# Substitutions in a minibinder against a DUF4440 protein

The starting design is a 64-residue minibinder with three helices, and modelling finds no convincing place for it on its target, a bacterial DUF4440 domain-containing protein.

Target sequence: MKNRFIKFTAGIFIMSLLLSYTVNAQKNDREMILSQIETLFDGMRAGDSSAVSKVFSSDATMQSISKDREGNTRISQGSLSGFKNAVATPRNDILDERVGKIQINIDDNLATAWVPYSFYVGDNFSHCGVNSFQFAKTSEGWMAISIVDTRRRTECIEEL

Starting design: SDYQKVFRELRQKIKNLDVSNSQAKADLAAESVYLPPEGDLSEDQLAETIDITREAIDYMKKNQ

All structures and binding outcomes here are predicted, and none has been measured. Each design is made from the best so far, called the baseline, and compared with it. Target residues are always marked as such; all others belong to the binder.

## N21→D/A29→G/S32→H/T49→L

N21 lies in a loop, A29 and S32 in helix 2, and T49 in helix 3, none with an identifiable partner. Do these substitutions compromise binding relative to the baseline?

Yes, predicted binding suffers. This design also lacks a reliable placement, so no contact explains the decline.

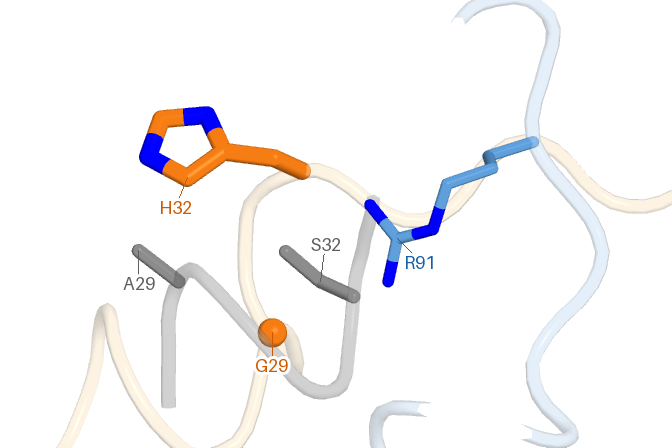
A29→G and S32→H near target R91, with old side chains gray, new ones orange and target residues blue. Each close-up shows one of several predicted models, with close polar atoms joined by dashes; the discussion ignores those that don't recur across predictions.

## Q23→Y/V33→W/D40→Y

Aromatic side chains replace Q23 and V33 in helix 2 and D40 in a loop. What verdict would you give them?

Unfavourable: computed binding goes down. Large rings offer surface to bury, but the binder still finds no definite site.

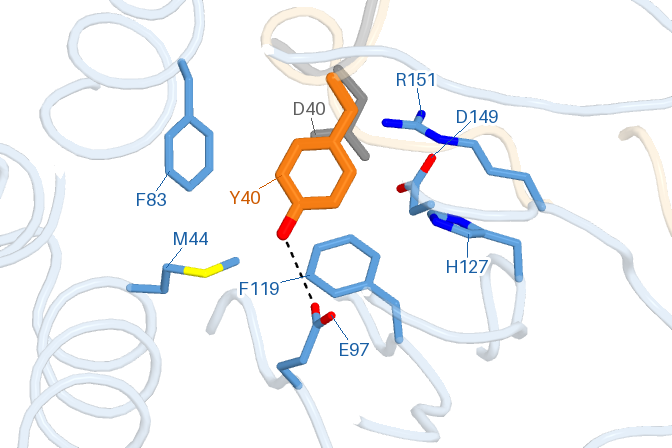
D40→Y with target residues including F83, F119, H127 and R151.

## Y34→D

Loop residue Y34, with no established contacts, becomes a small acid. Which should bind more tightly, this design or the baseline?

The baseline does, by prediction. Neither docks convincingly, which leaves the cause open.

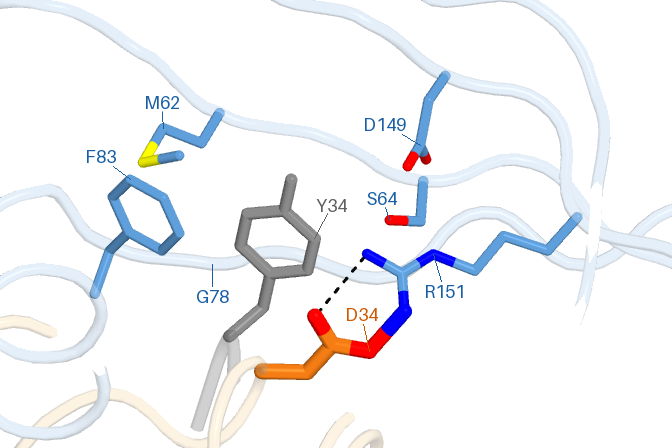
Y34→D with target residues including G78, F83 and R151.

## Y3→N/A29→I/Y34→D/T49→N

The same aspartate enters the still unplaced starting design, along with a substitution in each helix. How would this change the interaction?

It is predicted to strengthen it greatly, and this design becomes the baseline. The binder now has a defined position. I29 rests against target V121. D34 touches target G78 and F83, shares a backbone-to-backbone hydrogen bond with target S79, and forms a salt bridge with target R151. N49 lies against target S76 and Q77, hydrogen bonding to the latter's backbone. N3 makes no lasting contact.

Hydrophobic packing, charge pairing and backbone recognition plausibly cooperate. No substitution can take sole credit, and Y34→D alone is unfavourable.

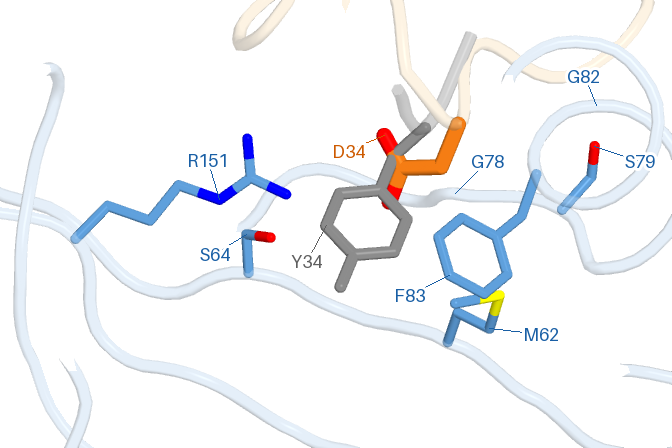
Y34→D with target residues including G78, S79, F83 and R151.

## P37→N

Loop residue P37 only grazes target S79. What happens to binding if we go with asparagine?

It improves in the model, and N37 is carried forward. The asparagine has no persistent partner, while A30 loses a backbone hydrogen bond to target R151 and D34 loses contact with target F83. Removing proline may relax the loop, but the contacts do not explain the gain.

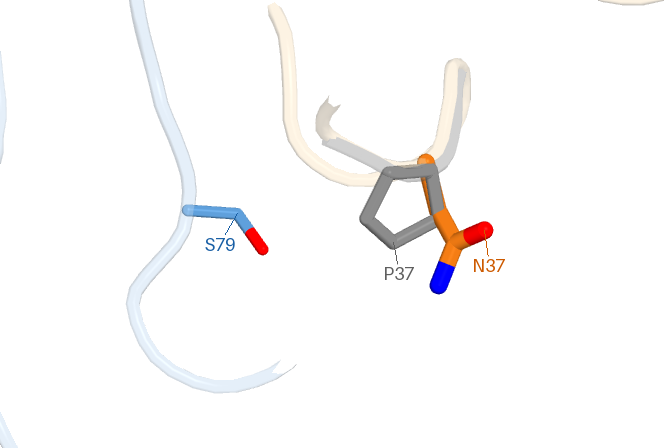
P37→N beside target S79.

## R8→K/Q45→H/A56→L

Q45 in helix 3 leans on target Q77, while R8 in helix 1 and A56 in helix 3 have no regular target partner. Does this design gain or lose affinity?

It loses a great deal of predicted affinity and can no longer be placed reliably. Histidine could disturb the interface, or leucine could crowd the binder's own fold, but this design cannot separate the effects.

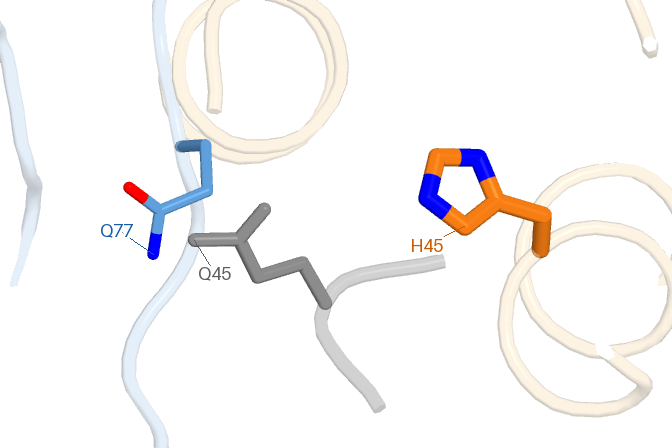
Q45→H overlaid beside target Q77.

## Q45→H

Here only the glutamine against target Q77 changes. Does that compromise binding?

Yes, modelled binding weakens. H45 still meets target Q77, but N49 stops packing there and S22 loses its hydrogen bond to target N124. New contacts, A26 with target N124 and a salt bridge from D27 to target R153, apparently fail to compensate. The ring may shift how the binder sits. Since this loss is smaller than the previous one, R8→K or A56→L probably contributes there.

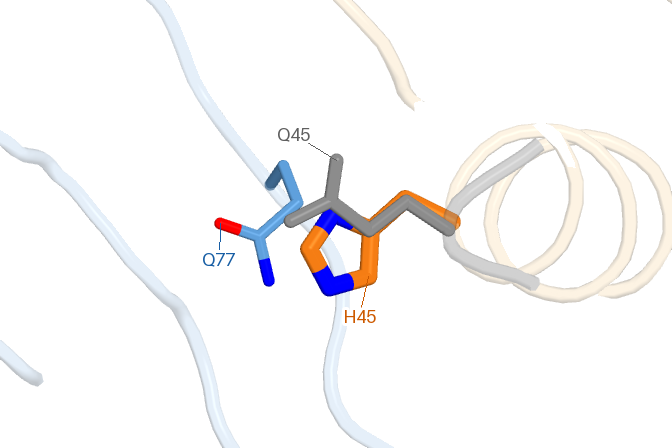
Q45→H beside target Q77.

## A30→E

A30 in helix 2 sets its methyl group against target F119. What is your verdict on glutamate?

Strongly unfavourable: predicted binding drops sharply, and the docking becomes uncertain. Alanine probably fits closely against the aromatic ring, where a longer, charged group would need both room and water.

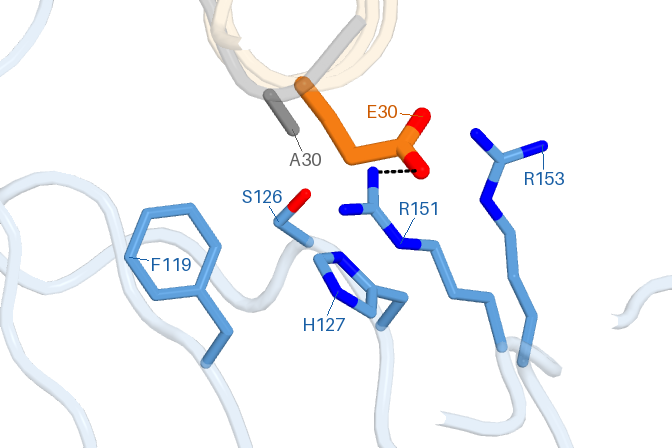
A30→E with target F119, S126, H127, R151 and R153.

## A30→G/Q45→T/E48→D/Y59→R

A30 touches target F119. In helix 3, Q45 meets target Q77, Y59 meets target R153, and E48 lies along target R74 and I75, hydrogen bonding to the latter's backbone. Which should bind more tightly, the substituted design or the baseline?

The baseline, by a wide predicted margin; the new design has no settled position. Glycine removes a packing methyl and tends to destabilize helices, while R59 could repel target R153. The individual effects are unresolved.

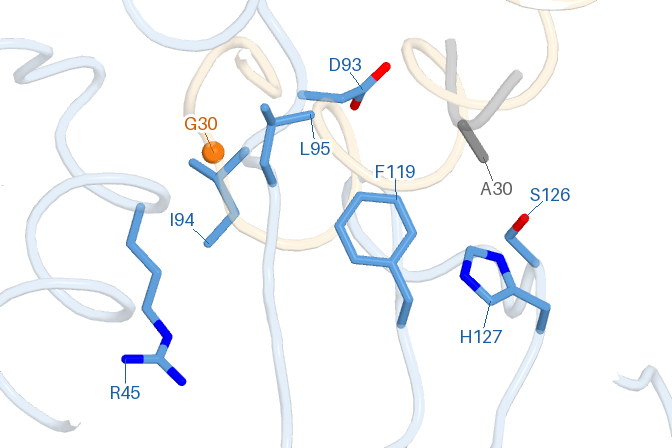
A30→G overlaid near target residues including L95, F119 and H127.

## S22→Y/P36→G/D51→N/Y59→F

S22 in helix 2 hydrogen bonds to target N124, and loop residue P36 rests on target Q77 and G78. In helix 3, D51 forms a salt bridge with target R74 and Y59 touches target R153. How would these substitutions change the interaction?

They are expected to weaken it severely, and no dependable complex emerges. Neutralizing D51, loosening the loop and enlarging residue 22 are all possible causes.

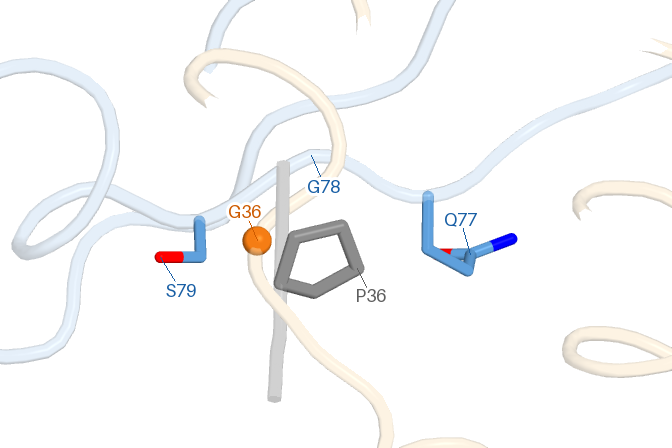
P36→G overlaid near target Q77, G78 and S79.

## A30→G/N49→M/E55→H

A30 contacts target F119, N49 engages target S76 and Q77, and E55 in helix 3 forms a salt bridge with target R74. What happens to binding with these replacements?

It gets much weaker in the model, which no longer locates the binder clearly. Methionine cannot reproduce asparagine's hydrogen bond to the target backbone, histidine lacks the negative charge, and glycine lacks the methyl. Any of these could matter.

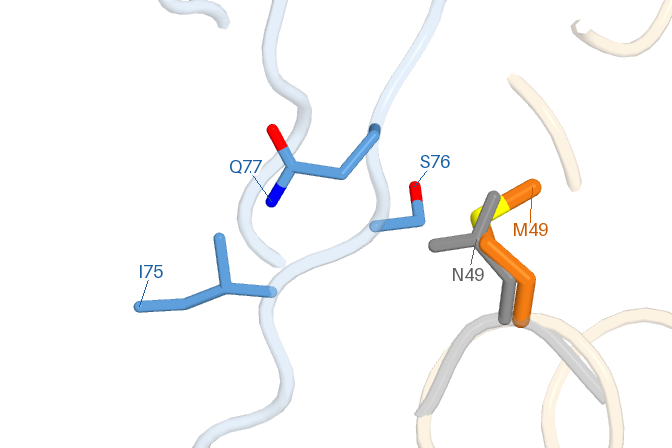
N49→M overlaid near target I75, S76 and Q77.

## A26→Y

A26 in helix 2 sits against target V121. Does tyrosine here gain or lose affinity?

It loses heavily, by prediction, leaving no trustworthy binding arrangement. The helix probably approaches the target too closely here to admit a large ring.

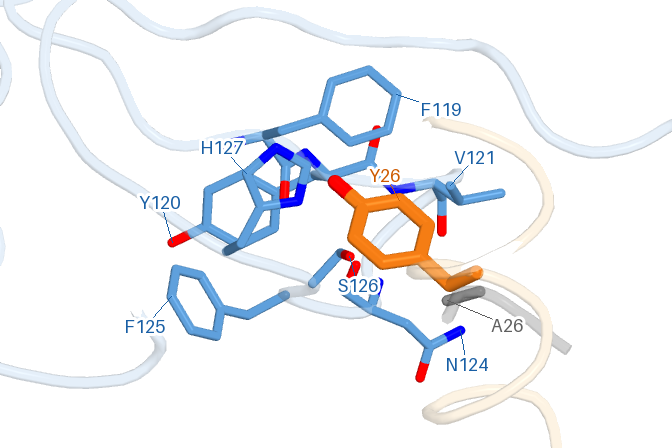
A26→Y overlaid near target residues including F119, V121 and N124.

## R8→K

R8 in helix 1 has no consistent contact with the target. Does lysine alone compromise binding?

No, predicted binding roughly matches the baseline, which stays unchanged. K8 keeps the charge and likewise finds no partner. Suspicion for the large loss with R8→K/Q45→H/A56→L therefore moves toward A56→L or the combination.

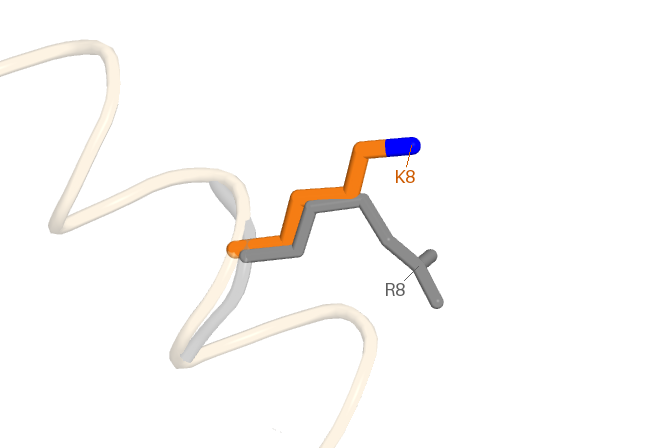
R8→K, with no target residue close enough to draw.

## K25→R/V33→I/D34→N/Q45→E

In helix 2, K25 has no stable partner and V33 touches target A86. D34 engages target G78, S79 and R151, and Q45 meets target Q77. What verdict would you give this set?

Very unfavourable: computed binding falls steeply, and the placement is lost. Asparagine cannot preserve the salt bridge to target R151, a plausible cause that the accompanying substitutions prevent us from isolating.

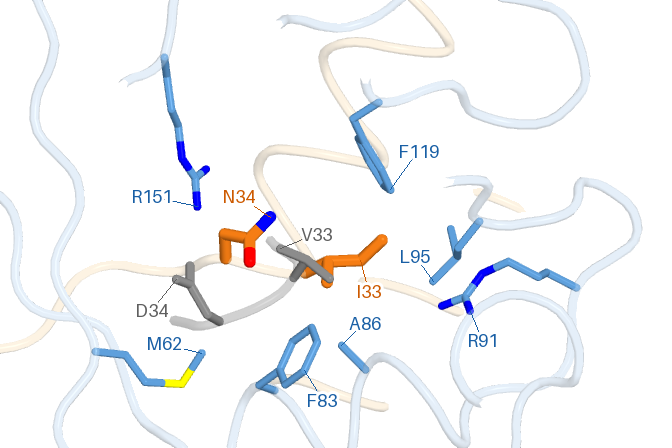
V33→I and D34→N with target residues including F83, A86 and R151.

## S22→D

Aspartate replaces the serine that hydrogen bonds to target N124. Which should bind more tightly, this design or the baseline?

Neither; they look about equivalent in the model, and serine stays. D22 only brushes target N124, and V33 loses its contact with target A86. The serine's hydrogen bond appears dispensable.

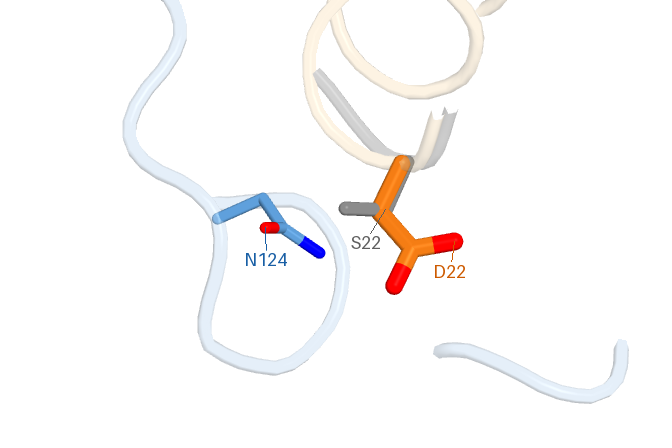
S22→D beside target N124.

## V33→E

V33 rests on target A86. How would glutamate change the interaction?

It is predicted to weaken it greatly, leaving the binder without a clear position. Target F83, L95 and F119 make this neighbourhood hydrophobic, so burying a charge here is probably costly.

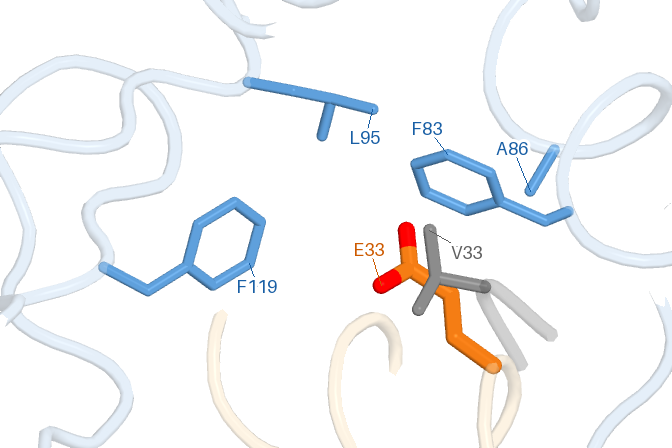
V33→E with target F83, A86, L95 and F119.

## E55→L

E55 pairs with the positive charge of target R74. What happens to binding if we go with leucine?

Predicted binding gets far weaker, and the complex is no longer well defined. Leucine cannot form the salt bridge, which suggests that an acid matters here.

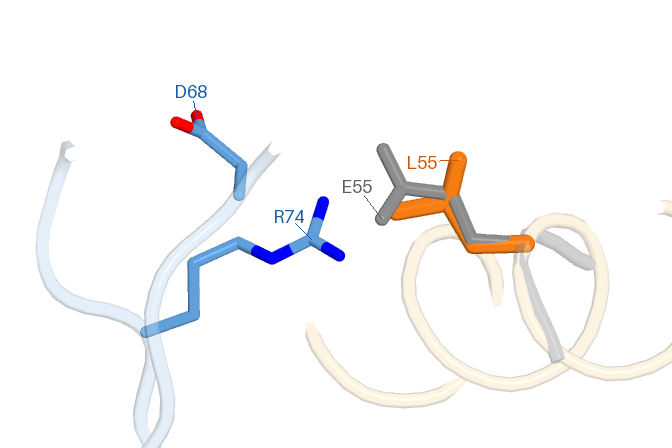
E55→L overlaid near target D68 and R74.

## A30→L

The alanine against target F119 becomes a larger hydrophobic residue. Does the design gain or lose affinity?

It suffers a large computed loss and no longer docks reliably. Both leucine and glutamate fare badly, so limited space is a likelier explanation than charge alone. The glycine designs also fare badly, though they carry other substitutions.

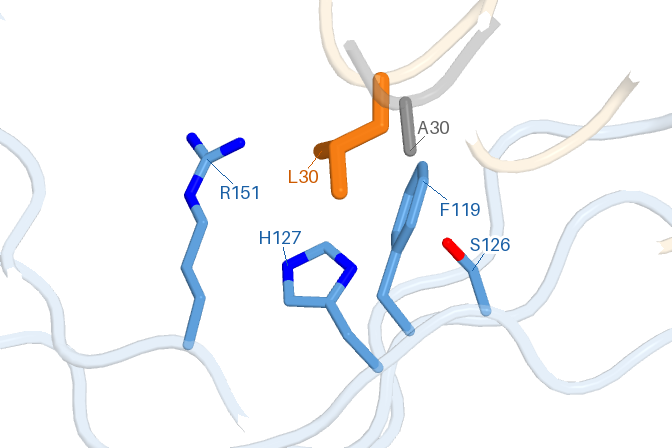
A30→L with target F119, S126, H127 and R151.

## R8→K/E48→S/E55→D

R8 has no lasting partner, E48 lies along target R74 and I75 with a hydrogen bond to the latter's backbone, and E55 pairs with target R74. Do these shorter side chains compromise binding?

No, they are a predicted improvement, and all are kept. S48 gives up the packing but retains the hydrogen bond, D55 preserves the salt bridge, and K8 remains unengaged. A26 gains contact with target N124. Shorter side chains may make the same bonds at less cost in flexibility. R8→K is neutral alone, which points toward the helix 3 substitutions without distinguishing them.

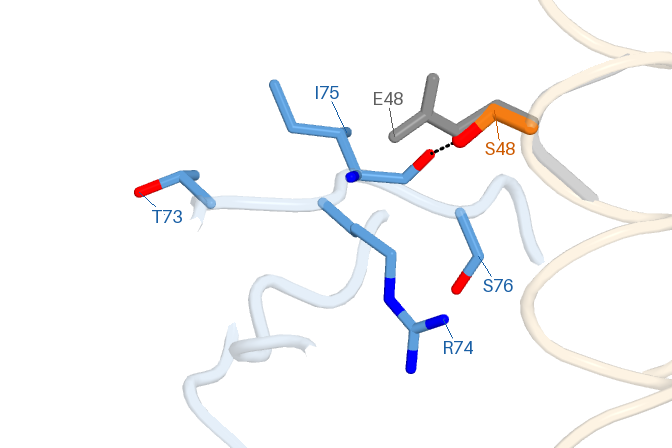
E48→S with target T73, R74, I75 and S76.

## What the target wants from a binder

The best design carries Y3→N/R8→K/A29→I/Y34→D/P37→N/E48→S/T49→N/E55→D. It has a confidently modelled interface and far better predicted binding than the start.

Final sequence: SDNQKVFKELRQKIKNLDVSNSQAKADLIAESVDLPNEGDLSEDQLASNIDITRDAIDYMKKNQ

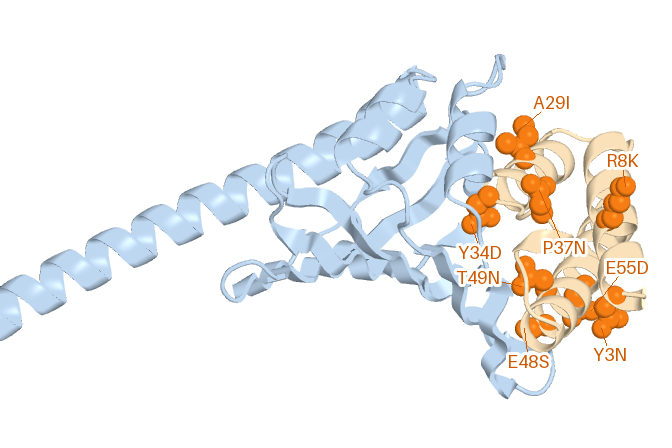
The whole final complex, with the target pale blue, the binder pale orange and side chains that differ from the start as orange spheres.

Along helix 2, the predictions favour a closely fitting nonpolar face: alanine at 26 and 30 against target V121 and F119, and valine at 33 against target A86. I29 extends this face, although its contribution is never isolated.

In the following loop and helix 3, they favour polar residues that meet the target's backbone: D34 at target S79, S48 at target I75 and N49 at target Q77. They also favour acids facing arginines, with D34 at target R151 and D51 and D55 at target R74. The evidence is clearest at 55, where either acid forms the salt bridge; support for the others comes from contacts and combined substitutions.

The predictions tolerate lysine at 8 and aspartate at 22, and prefer asparagine to proline at 37. They argue against bulk at 26 or 30, a negative charge at 33, histidine at 45, and a hydrophobic replacement for the acid at 55.